Designing a minibinder against a herring ribonuclease H-like protein

This site on the ribonuclease H-like protein of Clupea harengus poses a mixed chemical problem: a strand edge offers backbone hydrogen bonds, with aromatic and aliphatic side chains on one side and charged and polar ones on the other. A 67-residue minibinder has to complement all three. Every structure and outcome described here is a computational prediction, and none comes from an assay.

Target sequence: MLDNAEIFVGTEPIPDGRAVFVDGSSFMRDGERLTGWAAVGDGKVLRAGKLYKGGAQVAELVAVTNALQLALHSNVPVNIFTDSAYAYHSTHTWGPVWKSRNFTTAAGAPIAHKAEIITLSETLTHLTPSKCSVIKITGHSEQTKDALAQESKQLTVTWRFFLRTSHFERQN

Starting binder sequence: MSLRFERLGDNVFEVTVDDDRRGVVTLEPVELEGQPLLRIRYEETESYIPADASEEEVADVLRQLLR

Predicted starting complex, target first:
Amino acid sequence: MLDNAEIFVGTEPIPDGRAVFVDGSSFMRDGERLTGWAAVGDGKVLRAGKLYKGGAQVAELVAVTNALQLALHSNVPVNIFTDSAYAYHSTHTWGPVWKSRNFTTAAGAPIAHKAEIITLSETLTHLTPSKCSVIKITGHSEQTKDALAQESKQLTVTWRFFLRTSHFERQN
Amino acid sequence: MSLRFERLGDNVFEVTVDDDRRGVVTLEPVELEGQPLLRIRYEETESYIPADASEEEVADVLRQLLR
């Protein structure tokens, strides 16, 4: 139980909220790690990126953080869907505890991904549960009848493919 | 954080953060599956946002890349 923990974002979907789906992935290709993340909604990419370092967990943290930043600038409530237990619990459970311990483990060592967790934690302080929720989805929830959820989920797969191919999309 | 830009080319800018020159950023129009995007690159890191993103959103991304 977290004593005196502030709650910045909810865990359940806000009615009529804008849906944003986030994904992070990391692949090895020719001895090089390719890591990227995306936030998609309304059938399009809202924000995405490629990372120089870090694995899938870092990518998931960055994705959620960027989706939170999108929520900060939104004039409607935002529902952020992640399939990452790591990102979900970093947001709702472990983040507040780590912040109270100056981002150290129970044994006193620095937490993993400290810089990314600090950025996530700082971003959260600007939000309220009426404006934003971060929601955990599973494999079964990916088969929901919600057409918007399916469309946005398919775009995260497209982004994963783009990251893997490193194809240019530049048109002069 | 105070951002200042000097255009070096069509899509290429030198960026100064709080009077500290941080090097080169590119802001390049690109397209993914019919969606126009803006690719923002700094060193080996890249971000993509909608091509019609606000100046505030572009600044948010730049601040992340330049940290």

In the starting model, Glu46 and Tyr48 in binder strand 5 pair, backbone to backbone, with target Lys50 and Ala48. Binder strands 3 and 4 reach target Val45, Phe162 and Glu169, while the binder's helix lies along target Arg47, Asn66, Gln69 and His73. All changes are in the binder, and each candidate is built from the best design so far. Changes carry forward only where stated.

Candidate 1. With p.Leu32Trp/p.Glu33Tyr/p.Gln35Asp/p.Glu56Leu, predicted binding is looser than for the starting design. In strand 3, Trp32 spreads across target Val45, Thr158, Phe161 and Phe162, and Tyr33 also meets that Phe161. But Asp35 in strand 4 loses glutamine's hydrogen bond to the target Val45 backbone, and Leu56 in the helix gives up one to target His73. The added aromatic surface may not repay these losses.

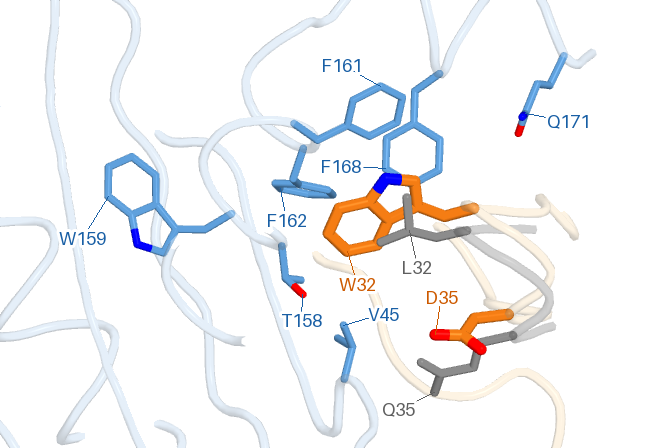
p.Leu32Trp and p.Gln35Asp near target Val45, Thr158, Phe161 and Phe162, with old side chains gray, new ones orange and target residues blue. These views use one predicted model apiece and draw its polar contacts as dashes; only those that persist from model to model count as bonds in the text.

Candidate 2. If p.Glu57Ser is made, the starting design is expected to be outperformed. Glu57, in the helix, only grazes target Arg47 and Leu70. Serine hydrogen-bonds to that arginine, and binder Asp60 now settles against it too. A short hydroxyl side chain apparently fits here better than a long acid, despite giving up the complementary charge. Ser57 is carried forward.

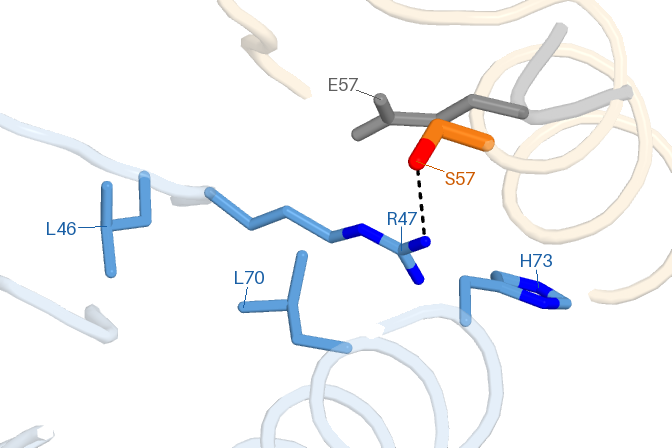
p.Glu57Ser beside target Arg47, Leu70 and His73.

Candidate 3. For p.Ser47Asn/p.Ile49Gln/p.Val61Pro/p.Arg67Phe, computed affinity is lower than that of the best design so far. The strand 5 positions, 47 and 49, keep much the same contacts. Pro61 loses valine's contact with target Arg47, the terminal Phe67 finds no partner, and binder Gln64 loses its hydrogen bonds to target Asn66 and Gln69. Proline lacks a backbone NH and could distort the helix, though its effect is not isolated.

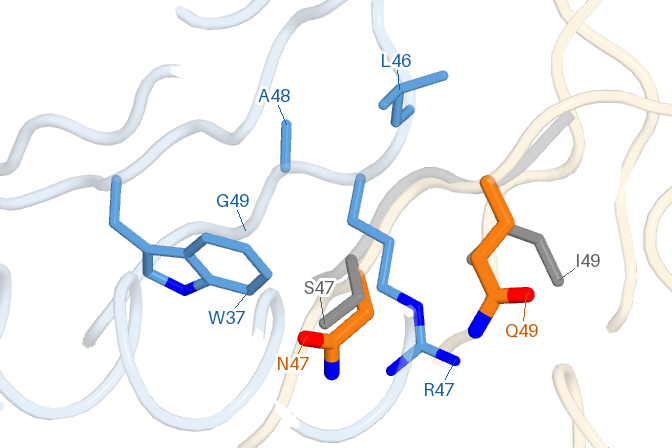
p.Ser47Asn and p.Ile49Gln opposite target Trp37, Arg47 and Ala48.

Candidate 4. The computed verdict on p.Asp60Ala is that binding worsens greatly. From the helix, Asp60 forms a salt bridge with target Arg47, hydrogen-bonds to target His73 and rests against target Gln69. Alanine does none of this, and the hydrogen bonds from binder Ser57 to target Arg47 and binder Gln64 to target Asn66 also go. The carboxylate seems to organize a whole polar network.

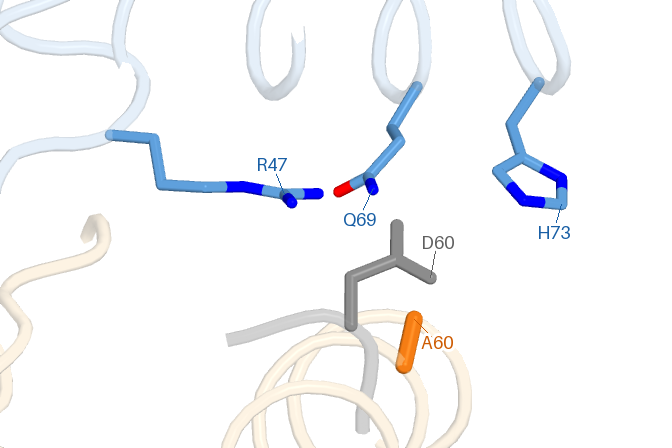
p.Asp60Ala facing target Arg47, Gln69 and His73.

Candidate 5. The binder with p.Arg41Leu/p.Thr45Val/p.Ser47Thr/p.Tyr48Arg is predicted to bind far less avidly than the best design so far. Leu41 in strand 4 loses a salt bridge to target Glu169. In strand 5, Val45 still meets target Tyr52 and Thr47 gains target Trp37. Arg48 keeps the backbone pairing but trades tyrosine's packing against target Ala48 and Phe161 for a hydrogen bond to target Ser166. The binder shifts and helix contacts loosen. A charge beside the phenylalanines is one plausible cost, the lost salt bridge another.

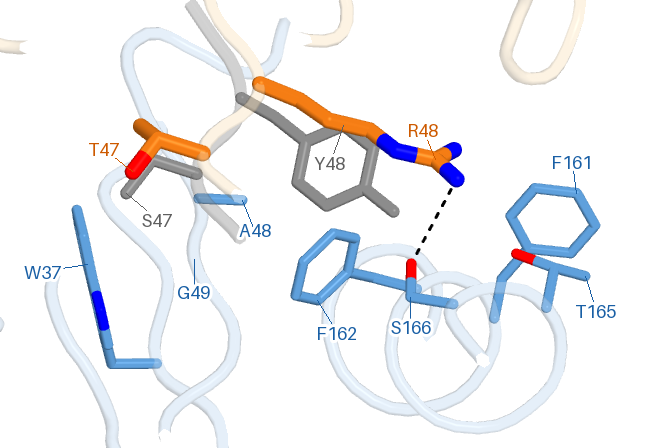
p.Tyr48Arg and p.Ser47Thr among target Trp37, Phe161, Phe162 and Ser166.

Candidate 6. With p.Leu32His, modelled binding is tighter than for the best design so far. Leucine at this strand 3 position touches target Val157 and Phe161; histidine keeps only the phenylalanine, and the binder repositions. A flat, polar ring may suit the edge of an aromatic patch, but the contacts alone do not explain the gain. His32 is kept.

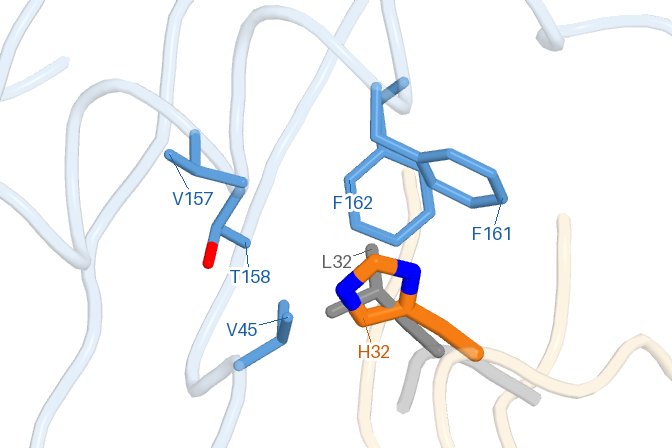
p.Leu32His near target Val157, Phe161 and Phe162.

Candidate 7. If p.Thr45Asn goes in, the best design so far is expected to be matched. This strand 5 residue exchanges packing against target Tyr52 for a hydrogen bond to its backbone, while the binder moves and its Val61 leaves target Arg47. It looks like an even trade, and threonine stays.

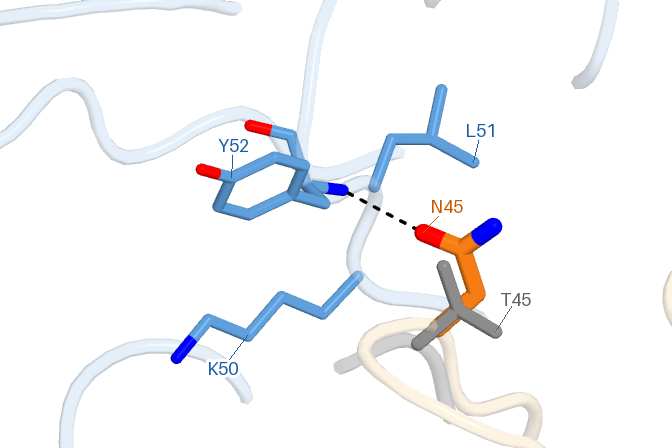
p.Thr45Asn alongside target Lys50, Leu51 and Tyr52.

Candidate 8. For p.Leu37Phe, predicted affinity is much lower. Leu37 in strand 4 bridges target Val45 and Phe162. Phenylalanine reaches only the valine, the binder is displaced, and binder Gln35 loses its own packing there. The ring is probably too bulky or rigid for the space leucine fills.

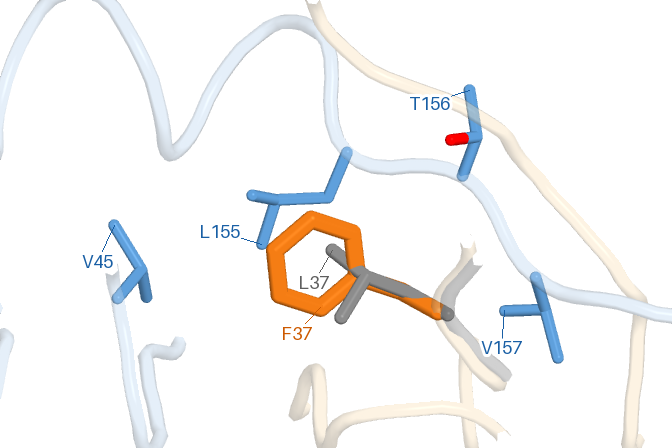
p.Leu37Phe near target Val45 and Val157, with the old binder laid onto the new pose.

Candidate 9. The verdict on p.Arg67Val is worsened binding in the model. The terminal arginine only brushes target Ala115 and Thr119, and valine has no persistent contact. The binder also shifts, separating its Thr45 from target Tyr52, so the cost may be indirect.

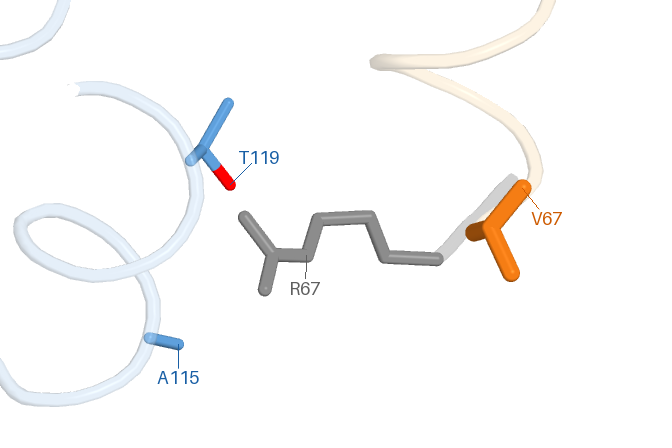
p.Arg67Val with target Ala115 and Thr119.

Candidate 10. The binder with p.Asn11Ser/p.Gln35Glu/p.Arg39Phe/p.Pro50Leu is expected to bind much less avidly. Beforehand, Gln35 hydrogen-bonds to the target Val45 backbone, Arg39 in strand 4 lies against target Phe168, and Pro50 in strand 5 meets target Leu46; the loop residue Asn11 has no lasting contact. The candidate cannot be placed reliably on the target, so its new contacts are unknown and no single change can be blamed.

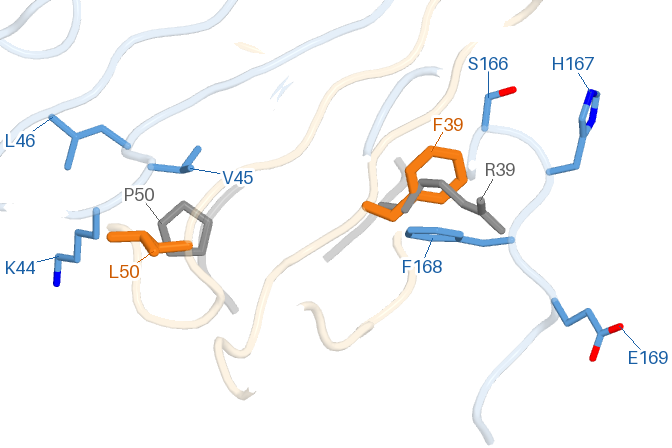
p.Arg39Phe and p.Pro50Leu with target Leu46, Phe168 and Glu169.

Candidate 11. With p.Arg41Glu/p.Glu46Lys/p.Ser57Pro/p.Asp60Glu, computed binding is far looser. Lys46 keeps its backbone pairing but brings a positive charge close to target Lys50. Glu41 loses arginine's hydrogen bond to the target Ser166 backbone, and Pro57 loses serine's to target Arg47. Glu60 preserves aspartate's salt bridge and hydrogen bond, making the other three changes likelier culprits.

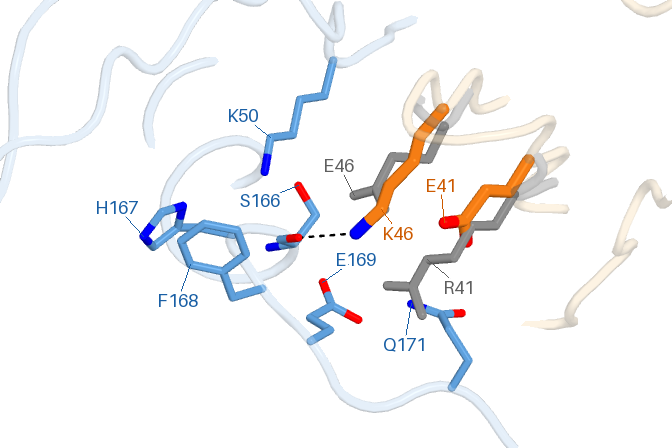
p.Glu46Lys and p.Arg41Glu near target Lys50, Ser166 and Glu169.

Candidate 12. If p.His32Asn is made, it is predicted to equal the best design so far. Position 32 moves from target Phe161 to Phe162. As the binder adjusts, its Arg39 gains a salt bridge with target Glu169 and its Thr45 leaves target Tyr52. A ring therefore seems unnecessary, and a compact polar side chain may be enough. His32 stays.

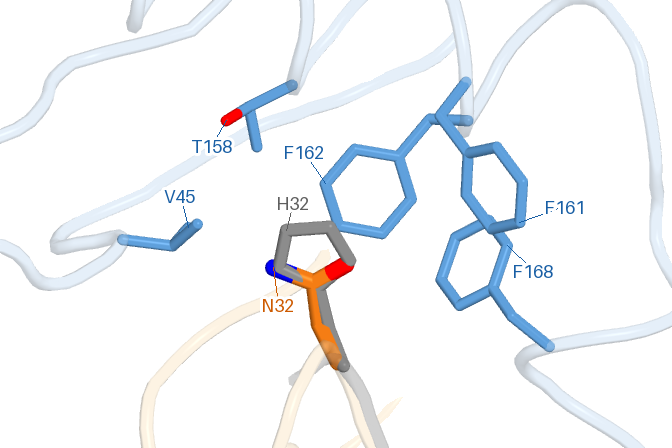
p.His32Asn among target Phe161, Phe162 and Phe168.

Candidate 13. For p.Asp10Glu, modelled affinity is similar to that of the best design so far. Neither acid engages the target from this loop, so an extra methylene presumably matters little. Asp10 stays.

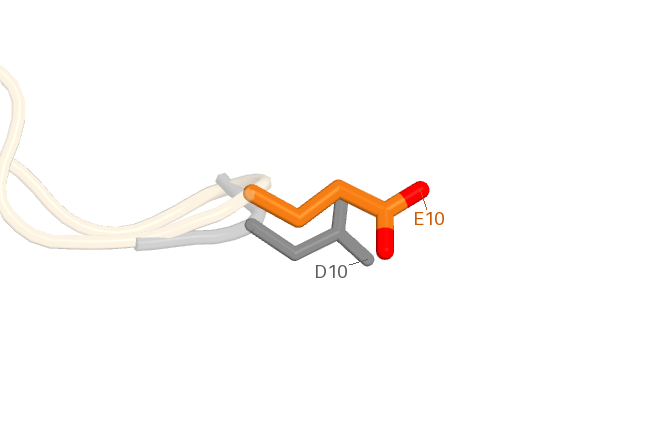
p.Asp10Glu, with the old binder laid onto the new pose and no target residue near enough to draw.

Candidate 14. The predicted verdict on p.Glu28Ile/p.Arg67Ala is sharply worsened binding. Locally, only glancing contacts go: Glu28 in strand 3 with target Phe168, and Arg67 with target Ala115 and Thr119. The binder also moves, pulling its Thr45 off target Tyr52 and its Val61 off target Arg47. Removing Arg67 again accompanies a loss, but the local contacts do not account for its size.

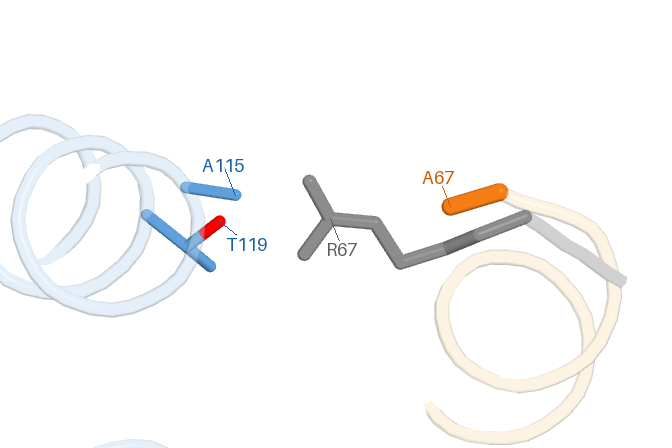
p.Arg67Ala with target Ala115 and Thr119.

Candidate 15. The binder with p.Glu33Arg/p.Glu44Arg/p.Thr45Asn/p.Val61Ile is predicted to bind more avidly than the best design so far. Arg44, in a loop, keeps contact with target Tyr52 and adds a hydrogen bond, while Asn45 bonds to that tyrosine's backbone. In the shifted complex, Arg33 reaches target Val157, and Ile61 has less contact with target Arg47 than valine does. The double hold on the tyrosine is an attractive explanation, although Asn45 alone is neutral in candidate 7. All four changes are carried forward.

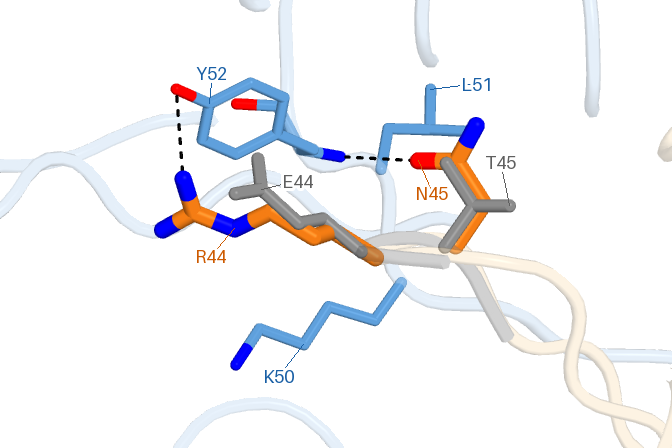
p.Thr45Asn and p.Glu44Arg beside target Lys50, Leu51 and Tyr52.

Candidate 16. With p.Asp60Ser, binding is expected to be looser. Serine hydrogen-bonds to target Arg47 but loses the salt bridge and the contacts with target Gln69 and His73. Binder Ser57 also loses its bond to the arginine. A neutral hydroxyl apparently cannot stand in for this carboxylate.

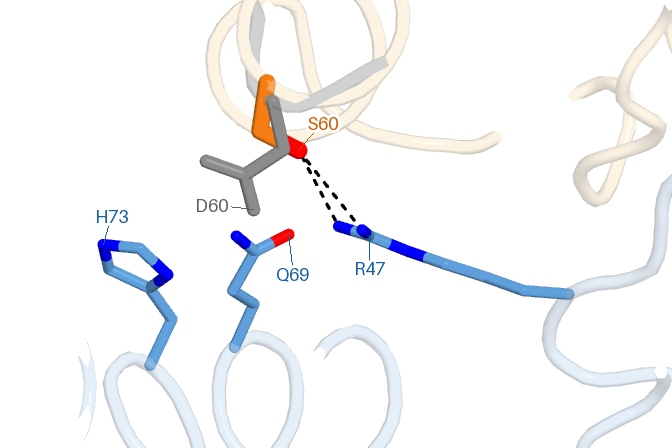
p.Asp60Ser facing target Arg47, Gln69 and His73.

Candidate 17. If p.Asn11Asp/p.Glu28Lys goes ahead, the best design so far is predicted to be surpassed. Loop position 11 remains off the interface. Glu28 skims target Glu169 and Arg170, and Lys28 only the glutamate. Elsewhere, binder His32 gains target Thr158 and binder Ile49 leaves target Arg47. A positive charge near the target's acid could help, but the contacts offer no clear explanation. Both changes are kept.

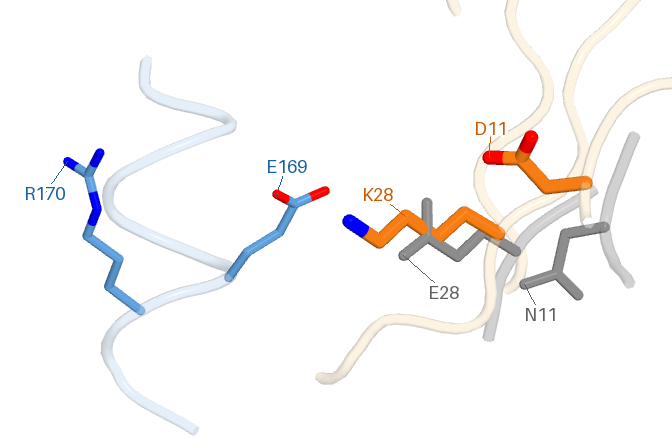
p.Glu28Lys and p.Asn11Asp, shown with target Glu169 and Arg170.

Candidate 18. For p.Leu37Ala/p.Ile61Leu, computed affinity is far lower. No dependable bound arrangement emerges. Ile61 has only marginal contact with target Arg47 and Asn66, whereas Leu37 spans target Val45 and Phe162. Shortening that leucine is the likelier cause, consistent with the position's sensitivity in candidate 8.

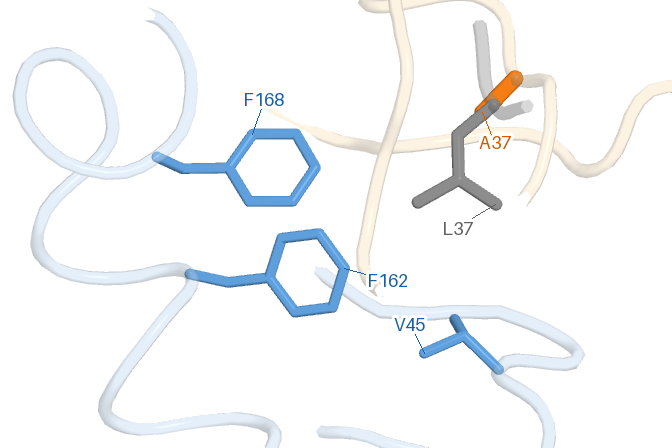
p.Leu37Ala near target Val45, Phe162 and Phe168, with the candidate laid onto the earlier design's pose.

Candidate 19. The computed verdict on p.Asp60Ala, now in a different background, is worsened binding. Alanine scarcely reaches target Arg47 and Gln69, the salt bridge and the hydrogen bond to target His73 disappear, and the binder shifts. The penalty is milder than in candidate 4, but again suggests a need for the carboxylate.

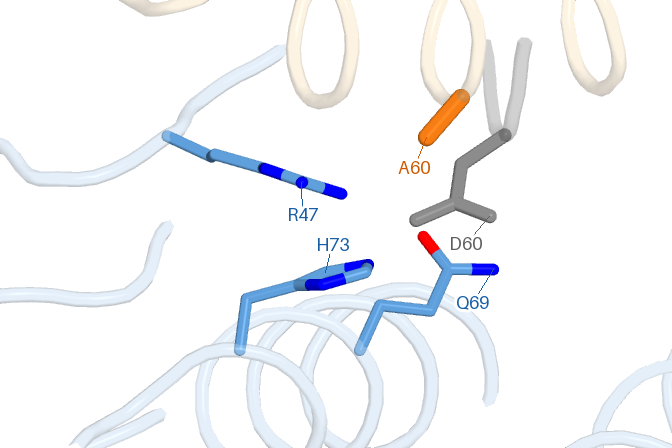
p.Asp60Ala opposite target Arg47, Gln69 and His73.

The best design overall is candidate 17, which differs from the start by p.Asn11Asp/p.Glu28Lys/p.Leu32His/p.Glu33Arg/p.Glu44Arg/p.Thr45Asn/p.Glu57Ser/p.Val61Ile. It is predicted to bind far better than the starting design, and its interface is modelled with confidence.

Final binder sequence: MSLRFERLGDDVFEVTVDDDRRGVVTLKPVEHRGQPLLRIRYERNESYIPADASEESVADILRQLLR

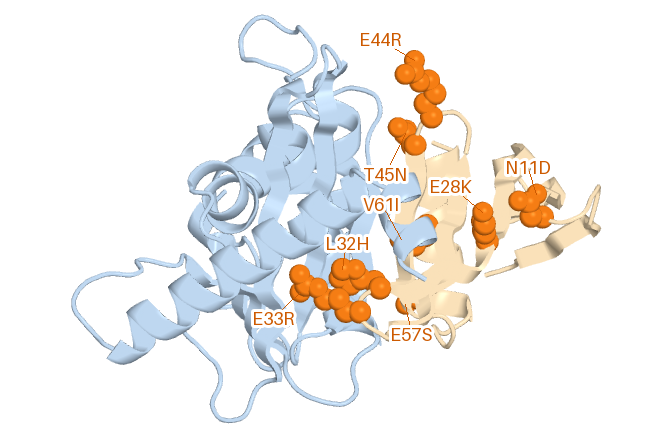
The whole final complex, with the target pale blue, the binder pale orange and side chains that differ from the start as orange spheres.

For this target, the predictions favor a binder that pairs its Glu46 and Tyr48 backbones with target Lys50 and Ala48, then satisfies both flanks. On the polar flank, they favor a carboxylate at binder position 60 for target Arg47 and His73, and a small hydrogen-bonding residue at 57, with binder Gln64 reaching target Asn66 and Gln69. On the hydrophobic flank, they favor leucine at binder position 37 between target Val45 and Phe162, and histidine or asparagine at 32 beside the phenylalanines. Binder Gln35 bonding to the target Val45 backbone, and binder Arg44 and Asn45 bonding to target Tyr52, also look useful, though that support comes from combined changes.

The predictions argue against alanine or serine at binder position 60, phenylalanine at 37, and replacing the terminal Arg67, however slight its contacts look. With less certainty, because other changes come along too, they disfavor alanine at 37, proline at helix positions 57 and 61, an acid at 35, loss of binder Arg41, and positive charge at 46 or 48 on the paired strand.